Client: The target is a bacterial DUF559 domain-containing protein: MVSAEIILWSRLKNKQLKGLKFRRQYSIGNFVVDFYCPEFKLVIELDGMTHDNSENKDIKRQEFIESFGIKCLRFTNNNIYKELDKVLEFILNTLPPRPSATPPCKGGDK

The starting antibody Fv is: VH: EVQLVESGGGVVQPGGSLRLSCAASGFTLSINRMHWVRQAPGKGLEWVSVISSVDDSTYYADSVKGRFSISRDDSKNSLYLQMNSLRTEDTALYYCAKLGFPFHPGGISPSPWLDVWGQGTTVTVSS VL: QSVLTQPPSASGTPGQRVTISCSGSSSNSEKLPINWYQQLPGTAPKLLIYSNNKRPSGVPDRFSGSKSGTSASLAISGLQSEDEADYYCAAIDFNTGGVFGGGTKLTVL

Folding the sequences together gives this model.
Amino acid sequence: MVSAEIILWSRLKNKQLKGLKFRRQYSIGNFVVDFYCPEFKLVIELDGMTHDNSENKDIKRQEFIESFGIKCLRFTNNNIYKELDKVLEFILNTLPPRPSATPPCKGGDK
Amino acid sequence: EVQLVESGGGVVQPGGSLRLSCAASGFTLSINRMHWVRQAPGKGLEWVSVISSVDDSTYYADSVKGRFSISRDDSKNSLYLQMNSLRTEDTALYYCAKLGFPFHPGGISPSPWLDVWGQGTTVTVSS
Amino acid sequence: QSVLTQPPSASGTPGQRVTISCSGSSSNSEKLPINWYQQLPGTAPKLLIYSNNKRPSGVPDRFSGSKSGTSASLAISGLQSEDEADYYCAAIDFNTGGVFGGGTKLTVL
Repeated sequence: MVSAEIILWSRLKNKQLKGLKFRRQYSIGNFVVDFYCPEFKLVIELDGMTHDNSENKDIKRQEFIESFGIKCLRFTNNNIYKELDKVLEFILNTLPPRPSATPPCKGGDK
Repeated sequence: EVQLVESGGGVVQPGGSLRLSCAASGFTLSINRMHWVRQAPGKGLEWVSVISSVDDSTYYADSVKGRFSISRDDSKNSLYLQMNSLRTEDTALYYCAKLGFPFHPGGISPSPWLDVWGQGTTVTVSS
Repeated sequence: QSVLTQPPSASGTPGQRVTISCSGSSSNSEKLPINWYQQLPGTAPKLLIYSNNKRPSGVPDRFSGSKSGTSASLAISGLQSEDEADYYCAAIDFNTGGVFGGGTKLTVL
């Protein structure tokens, strides 16, 4: 079975998603995130299948990353296995409006 | 406010061509799945075409495949339907519509639905 | 290709309960949830039911939906004159588009 990280990367690599550049296994301070888009300061993370005491560490890790003005999105492996194109559309709809005068995008960040 | 406004309908002879337009306001059209749906006079709704938000893949109903082409222009926030080799059975009110879905990153999302519709533009194919 | 079959018409009197059926004929119609749309005369369709049995905000609870296998049903209890409309079931795949039923014209007597 192909991992969810490999599946998502196959759709993000080489600027395939509307020309966005993503990097894998990117370091932000002491943390390594699964995917990072520098243009929009967007981190994408996939939840593993097992965690112990990870809720507090996830909160602190996310707060640290967000202190740099970085937005974090988190998806389950099932989101990738069963709903990949919905994940990709969600990522696109999370991005802020472009600076060059395209029509405004309703719905913004949450 | 989210709106879709169709235009470009008219009267055309069989074998002719028309290009329908759909202007979006209040949202970015290119990052949403966009559909065309038609309704013949006194008849039901018929799905026509969809264009992907992520890779520009296109799909068509069998009744229009090879004759119709869906596209969009990001700079104009507009969706198009190029209709060629028109037949009398293509006579209908043509709607554009935006696919909505309640995505939930922690689970499996419900089935999608067409959540924003325009008012439609009328195409009449008659000799 | 999938087909969704609806009766062409239905009728009832105010206060009655009316049901409108929607039958599929393929494995895709069994797997995809059913949406229902209401179309008042001269207007675009409006979502009434999604995911077989869920109501969007603003839709009265006298509208309900159900699905078992390839069969789906819209029920309208406490029928009112403003319910006179065309009703469509639909199954929509996120990637490849969808199919509508043939529609049911509901007449309130």

Consultant: Every structure and every effect on binding here comes from a computer model's assessment of the interface, not from measurement.

Client: Numbering sequentially along each chain, what does F to Y at heavy position 27 do?

Consultant: Heavy F27, in CDR-H1, has no consistent contact with the target. The swap is predicted to be damaging, so the starting design remains our reference. The variant has no reliable pose, and contacts don't explain why an added hydroxyl matters.

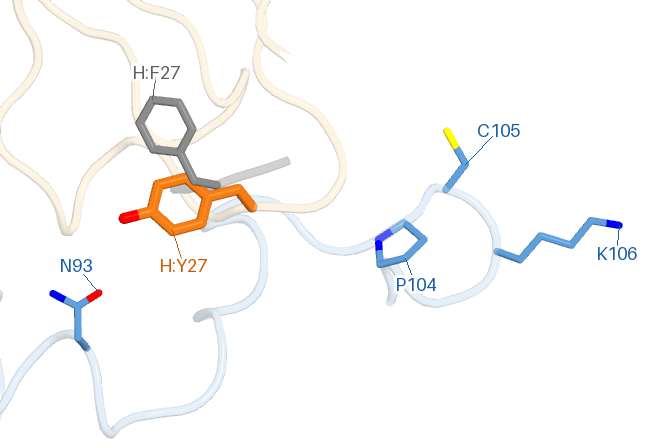
F to Y at heavy position 27 near target N93, P104 and C105, with the old side chain gray, the new one orange and target residues blue. The close-ups each come from a single predicted structure, whose polar contacts are dashed; the text follows the consensus of the predictions, so the two can differ.

Client: What about heavy F to M at position 27, T to D at 28 and F to L at 101?

Consultant: Neither heavy F27 nor T28 steadily touches the target, while F101, in CDR-H3, rests against target K86 and E89. This step is a predicted loss. The binder's placement becomes uncertain, and no single swap can be blamed.

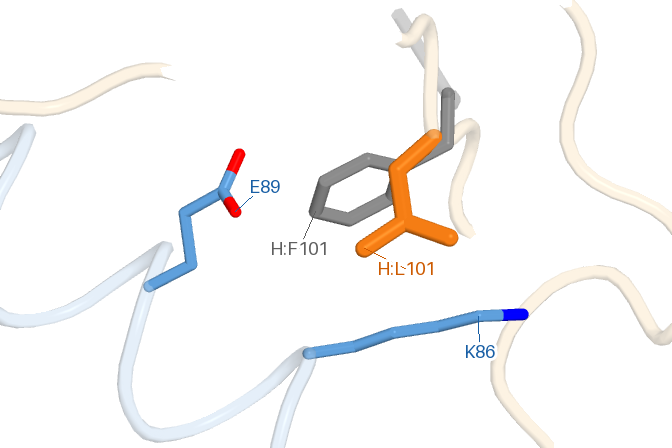
F to L at heavy position 101, overlaid on the reference pose beside target K86 and E89.

Client: And F to P at heavy position 27, alone?

Consultant: Again the old ring has no lasting target contact. Predicted binding is weaker, with no dependable pose. Since tyrosine, methionine and proline all accompany losses here, phenylalanine may help shape CDR-H1.

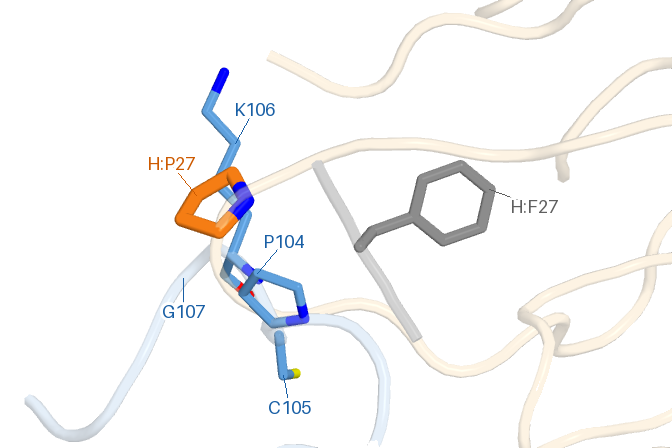
F to P at heavy position 27, overlaid on the reference pose near target P104, C105 and K106.

Client: How about P to R at heavy position 105, with light F to I at 94 and N to D at 95?

Consultant: Heavy P105 lies against target F75. In CDR-L3, light F94 covers target D85, K86 and E89, and light N95 also meets that aspartate. The predicted loss is large. No trustworthy pose emerges, but removing two packing rings and putting an acid beside target D85 could each contribute.

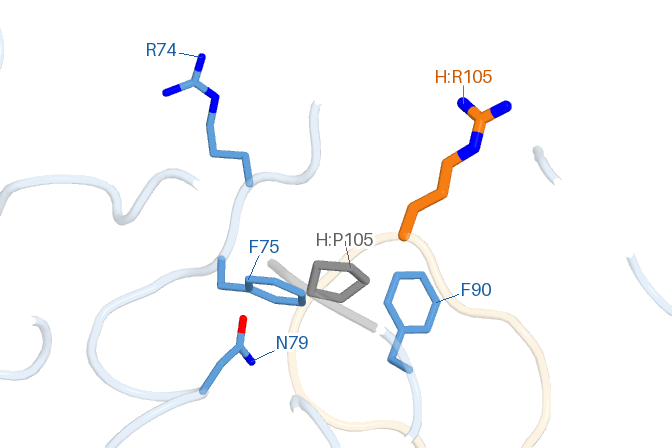
P to R at heavy position 105, overlaid on the reference pose by target R74, F75, N79 and F90.

Client: What happens with I to Y at heavy position 31?

Consultant: Heavy I31, in CDR-H1, sits against target L92 and N93, with a backbone hydrogen bond to the latter. The swap is predicted to be advantageous, and this design becomes the reference. Tyrosine lies against target K18, L92 and L95 and hydrogen-bonds to R98, so its broad ring and polar tip probably suit this mixed patch. The pose also shifts: heavy S52 gains a hydrogen bond to target E89 and heavy F101 reaches target F90, while heavy D55 loses its salt bridge to target R11.

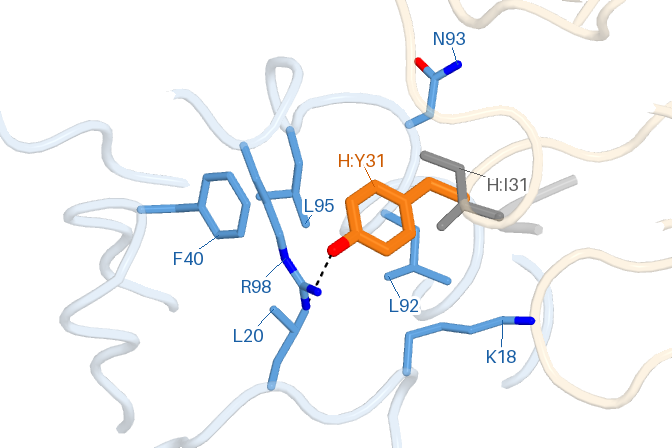
I to Y at heavy position 31, among target K18, L92, N93, L95 and R98.

Client: From there, what does F to Y at heavy position 101 do?

Consultant: Heavy F101 now contacts target E89, F90 and N93. Predicted binding is weaker. Tyrosine keeps those partners and adds a hydrogen bond to the backbone of target K86, so the contacts don't account for the loss. Perhaps taking the hydroxyl out of water costs more than the bond returns.

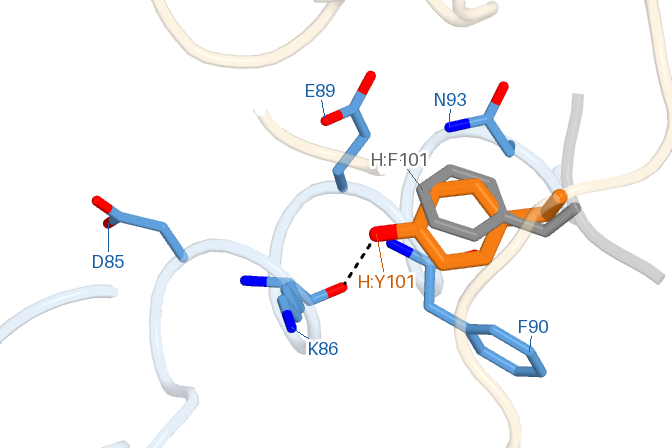
F to Y at heavy position 101, beside target K86, E89, F90 and N93.

Client: And heavy L to Y at position 99, G to E at 107 and I to L at 108?

Consultant: In CDR-H3, heavy L99 and G107 have no regular target partner, and I108 only grazes target R74. The combination is predicted to be damaging. Heavy Y99 brushes target N93, heavy L108 settles against target N79, and heavy E107 finds no steady partner. These contacts offer no clear cause.

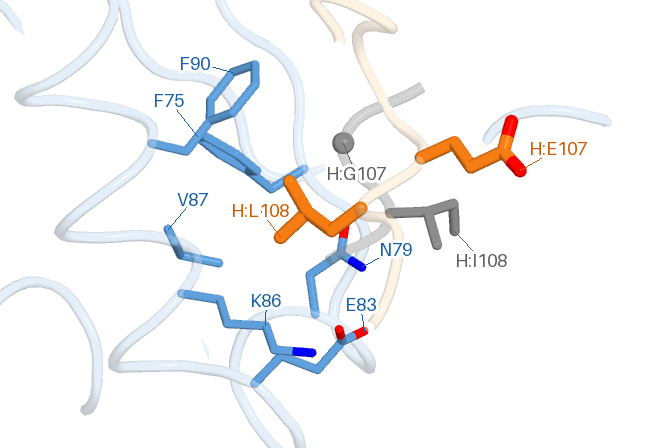
Heavy I to L at position 108 and G to E at 107, with the old binder overlaid on the new pose near target N79, E83 and K86.

Client: What about heavy Y to V at position 31 and G to Y at 107, plus F to H at light position 94?

Consultant: Heavy Y31 engages target K18, L92, L95 and R98, heavy G107 has no stable contact, and light F94 leans on target K86 and E89. Predicted binding is much weaker, and the pose is unresolved. Valine lacks tyrosine's reach and histidine is more polar than phenylalanine, so either might matter.

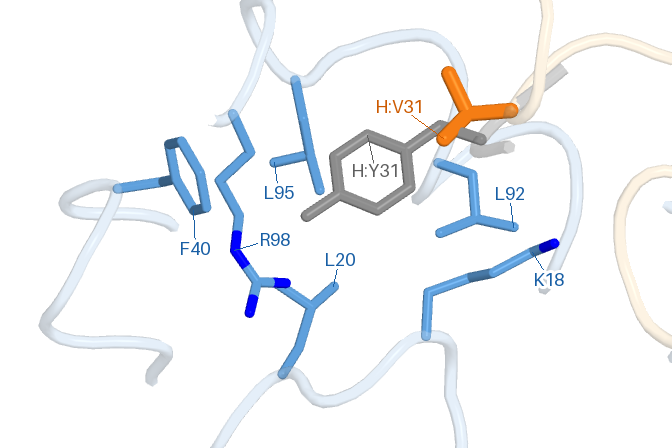
Y to V at heavy position 31, near target K18, L92, L95 and R98.

Client: How do heavy S to V at position 53, V to L at 54 and P to D at 110 fare?

Consultant: In CDR-H2, heavy S53 makes a backbone hydrogen bond to target K18, and heavy V54 touches target L88 and E89. Heavy P110 skims target F90. This is a predicted gain, and all three swaps enter the reference. Heavy V53 keeps the backbone bond and adds packing against target E89, heavy L54 extends to target D85, and heavy D110 just reaches target K86. Fuller packing along the helix may outweigh losing the bond from heavy S52 to target E89 and the salt bridge from heavy D56 to target K18, though no swap is isolated.

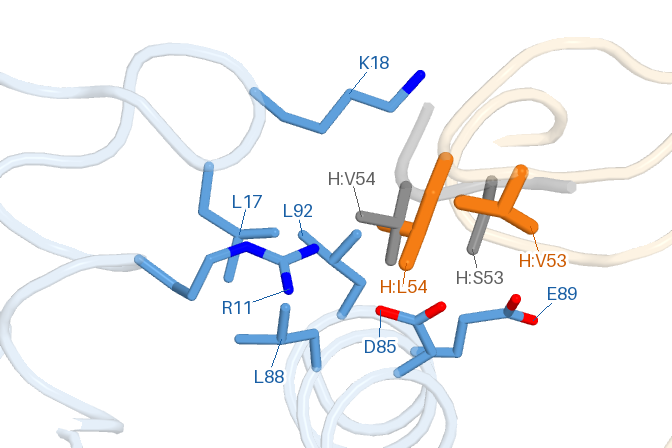
Heavy V to L at position 54 and S to V at 53, by target K18, D85, L88 and E89.

Client: And heavy Y to W at position 31, V to W at 53 and I to T at 108?

Consultant: Heavy Y31 meets target K18, L92, N93 and L95, heavy V53 meets target K18 and E89, and heavy I108 lightly touches target N79, E83 and K86. The result is a large predicted loss. Both tryptophans pack broadly and the threonine grazes target E83, but heavy L54 comes off target L88 and E89, and heavy F101 off target F90. The bulky rings may displace useful neighbors.

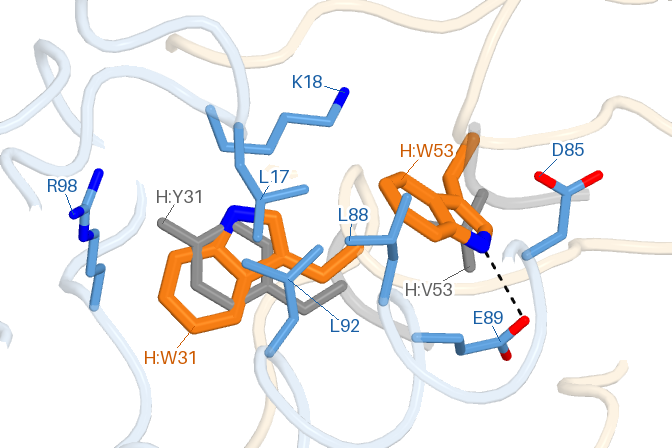
Heavy Y to W at position 31 and V to W at 53, among target L17, K18, E89, L92 and R98.

Client: What of heavy R to Y at position 33, V to D at 53 and G to L at 107?

Consultant: Heavy R33 forms a salt bridge with target E89, which heavy V53 also touches, and heavy G107 brushes target N79. This step is predicted to be severely damaging, with no credible pose. Charge is a plausible cause, since target E89 loses a positive partner and would face a negative one.

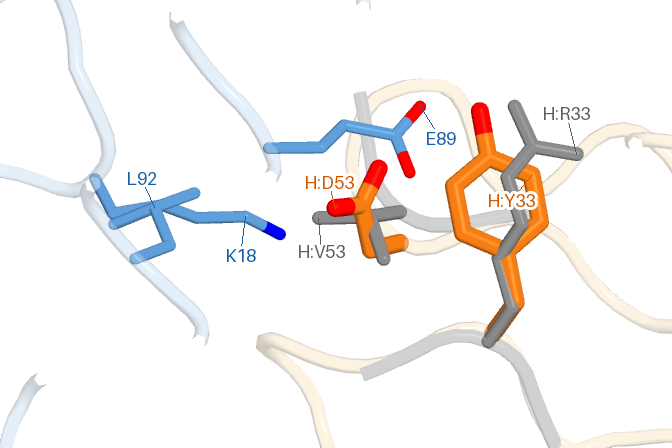
Heavy V to D at position 53 and R to Y at 33, overlaid on the reference pose by target K18, E89 and L92.

Client: What does F to W at light position 94 do alone?

Consultant: Light F94 rests on target K86 and E89. Predicted binding is far weaker, and the binder cannot be placed reliably. Isoleucine and histidine here also accompany large losses, suggesting that the site suits phenylalanine's particular size and nonpolar face.

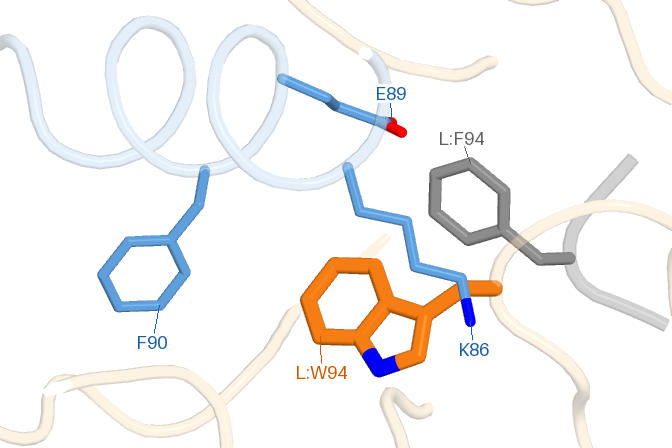
F to W at light position 94, beside target K86, E89 and F90.

Client: How about heavy N to H at position 32, G to F at 100 and F to I at 101?

Consultant: Heavy N32 hydrogen-bonds to target N93, heavy G100 has no persistent contact, and heavy F101 lies on target E89 and F90. Predicted binding is stronger, making this the reference. Heavy H32 keeps the bond and also packs against target N93, heavy I101 adds contact with target K86, and heavy F100 has no steady partner. A closer fit to the helix is a likely reason, but the credit belongs to the set.

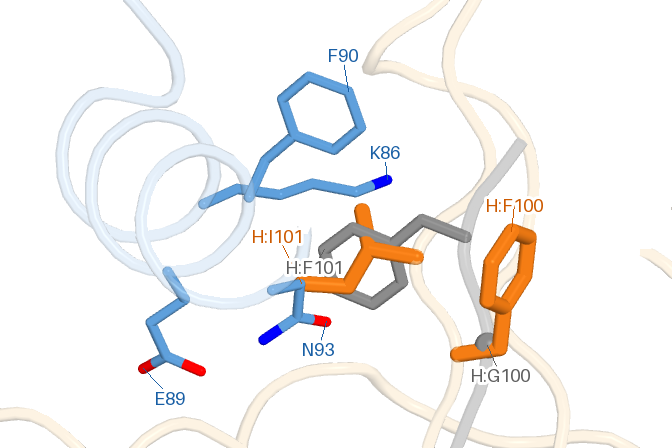
Heavy F to I at position 101 and G to F at 100, near target K86, E89, F90 and N93.

Client: And heavy Y to T at position 31, H to V at 32 and I to Y at 101?

Consultant: Heavy Y31 spans target K18, L92 and L95 and bonds to N93 and R98. Heavy H32 holds target N93, and heavy I101 covers target K86, E89 and F90. A large loss is predicted. The threonine retains only target L92, the valine hardly reaches target N93, and the new tyrosine bonds to the helix backbone but leaves target E89. A thinner CDR-H1 interface probably contributes.

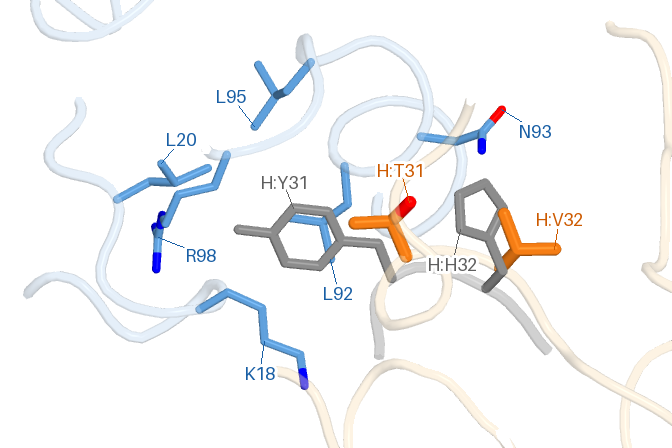
Heavy Y to T at position 31 and H to V at 32, by target K18, L92, N93, L95 and R98.

Client: What about heavy Y to I at position 31, I to Y at 101 and I to T at 108?

Consultant: Heavy Y31 and I101 have those same contacts, while heavy I108 now nestles against target E83, K86 and F90, with a backbone bond to K86. The step is predicted to be damaging. Heavy I31 reaches only target L92 and N93, heavy T108 disengages, and heavy H32 loses target N93. Heavy Y101 again bonds to the target backbone, apparently without making up the difference.

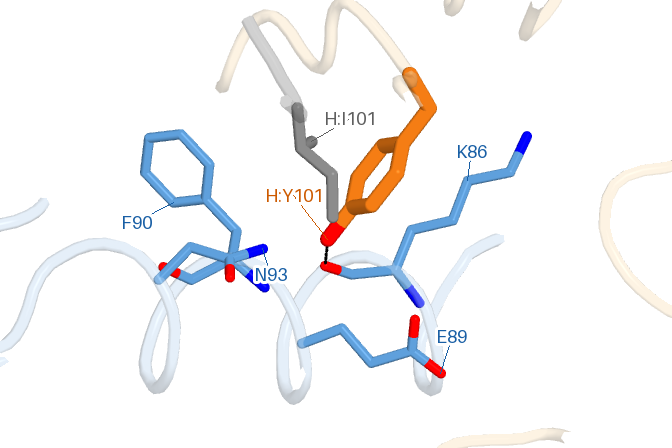
I to Y at heavy position 101, beside target K86, E89, F90 and N93.

Client: Which design comes out best overall?

Consultant: The current reference, with heavy Y31, H32, V53, L54, F100, I101 and D110. Its predicted binding is far stronger than the starting design's, and its interface is modelled with confidence: VH: EVQLVESGGGVVQPGGSLRLSCAASGFTLSYHRMHWVRQAPGKGLEWVSVISVLDDSTYYADSVKGRFSISRDDSKNSLYLQMNSLRTEDTALYYCAKLFIPFHPGGISDSPWLDVWGQGTTVTVSS VL: QSVLTQPPSASGTPGQRVTISCSGSSSNSEKLPINWYQQLPGTAPKLLIYSNNKRPSGVPDRFSGSKSGTSASLAISGLQSEDEADYYCAAIDFNTGGVFGGGTKLTVL

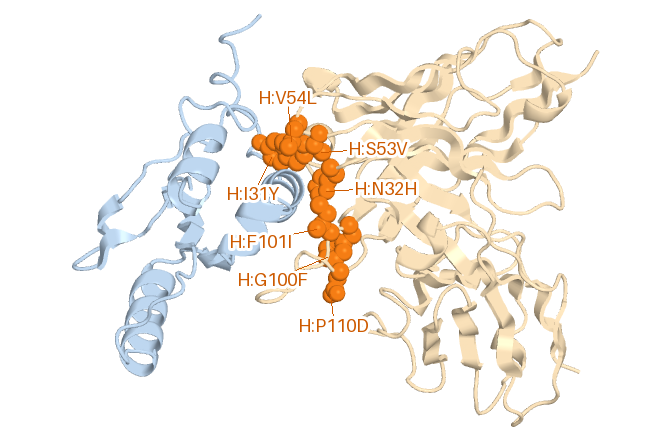
The whole final complex, with the target pale blue, the binder pale orange and side chains that differ from the start as orange spheres.

Client: So what does this target want from a binder?

Consultant: The predictions favor close packing along the target helix from D85 to N93, with hydrogen bonds to K18, N93 and R98. The clearest single preference is tyrosine at heavy position 31, offering both a ring and a polar tip. With less direct evidence, they favor histidine at heavy 32 against target N93, arginine at heavy 33 opposite target E89, and medium aliphatic side chains at heavy 53, 54, 101 and 108, which can lie along the carbon stems of charged target residues. The best design also keeps phenylalanine at light 94, over target K86 and E89, and at heavy 103, against target F75 and F90.

They disfavor replacing heavy F27 or light F94, and putting tyrosine at heavy 101. From combined swaps, they also argue against shrinking heavy 31, tryptophans at heavy 31 and 53, and an acid facing target E89.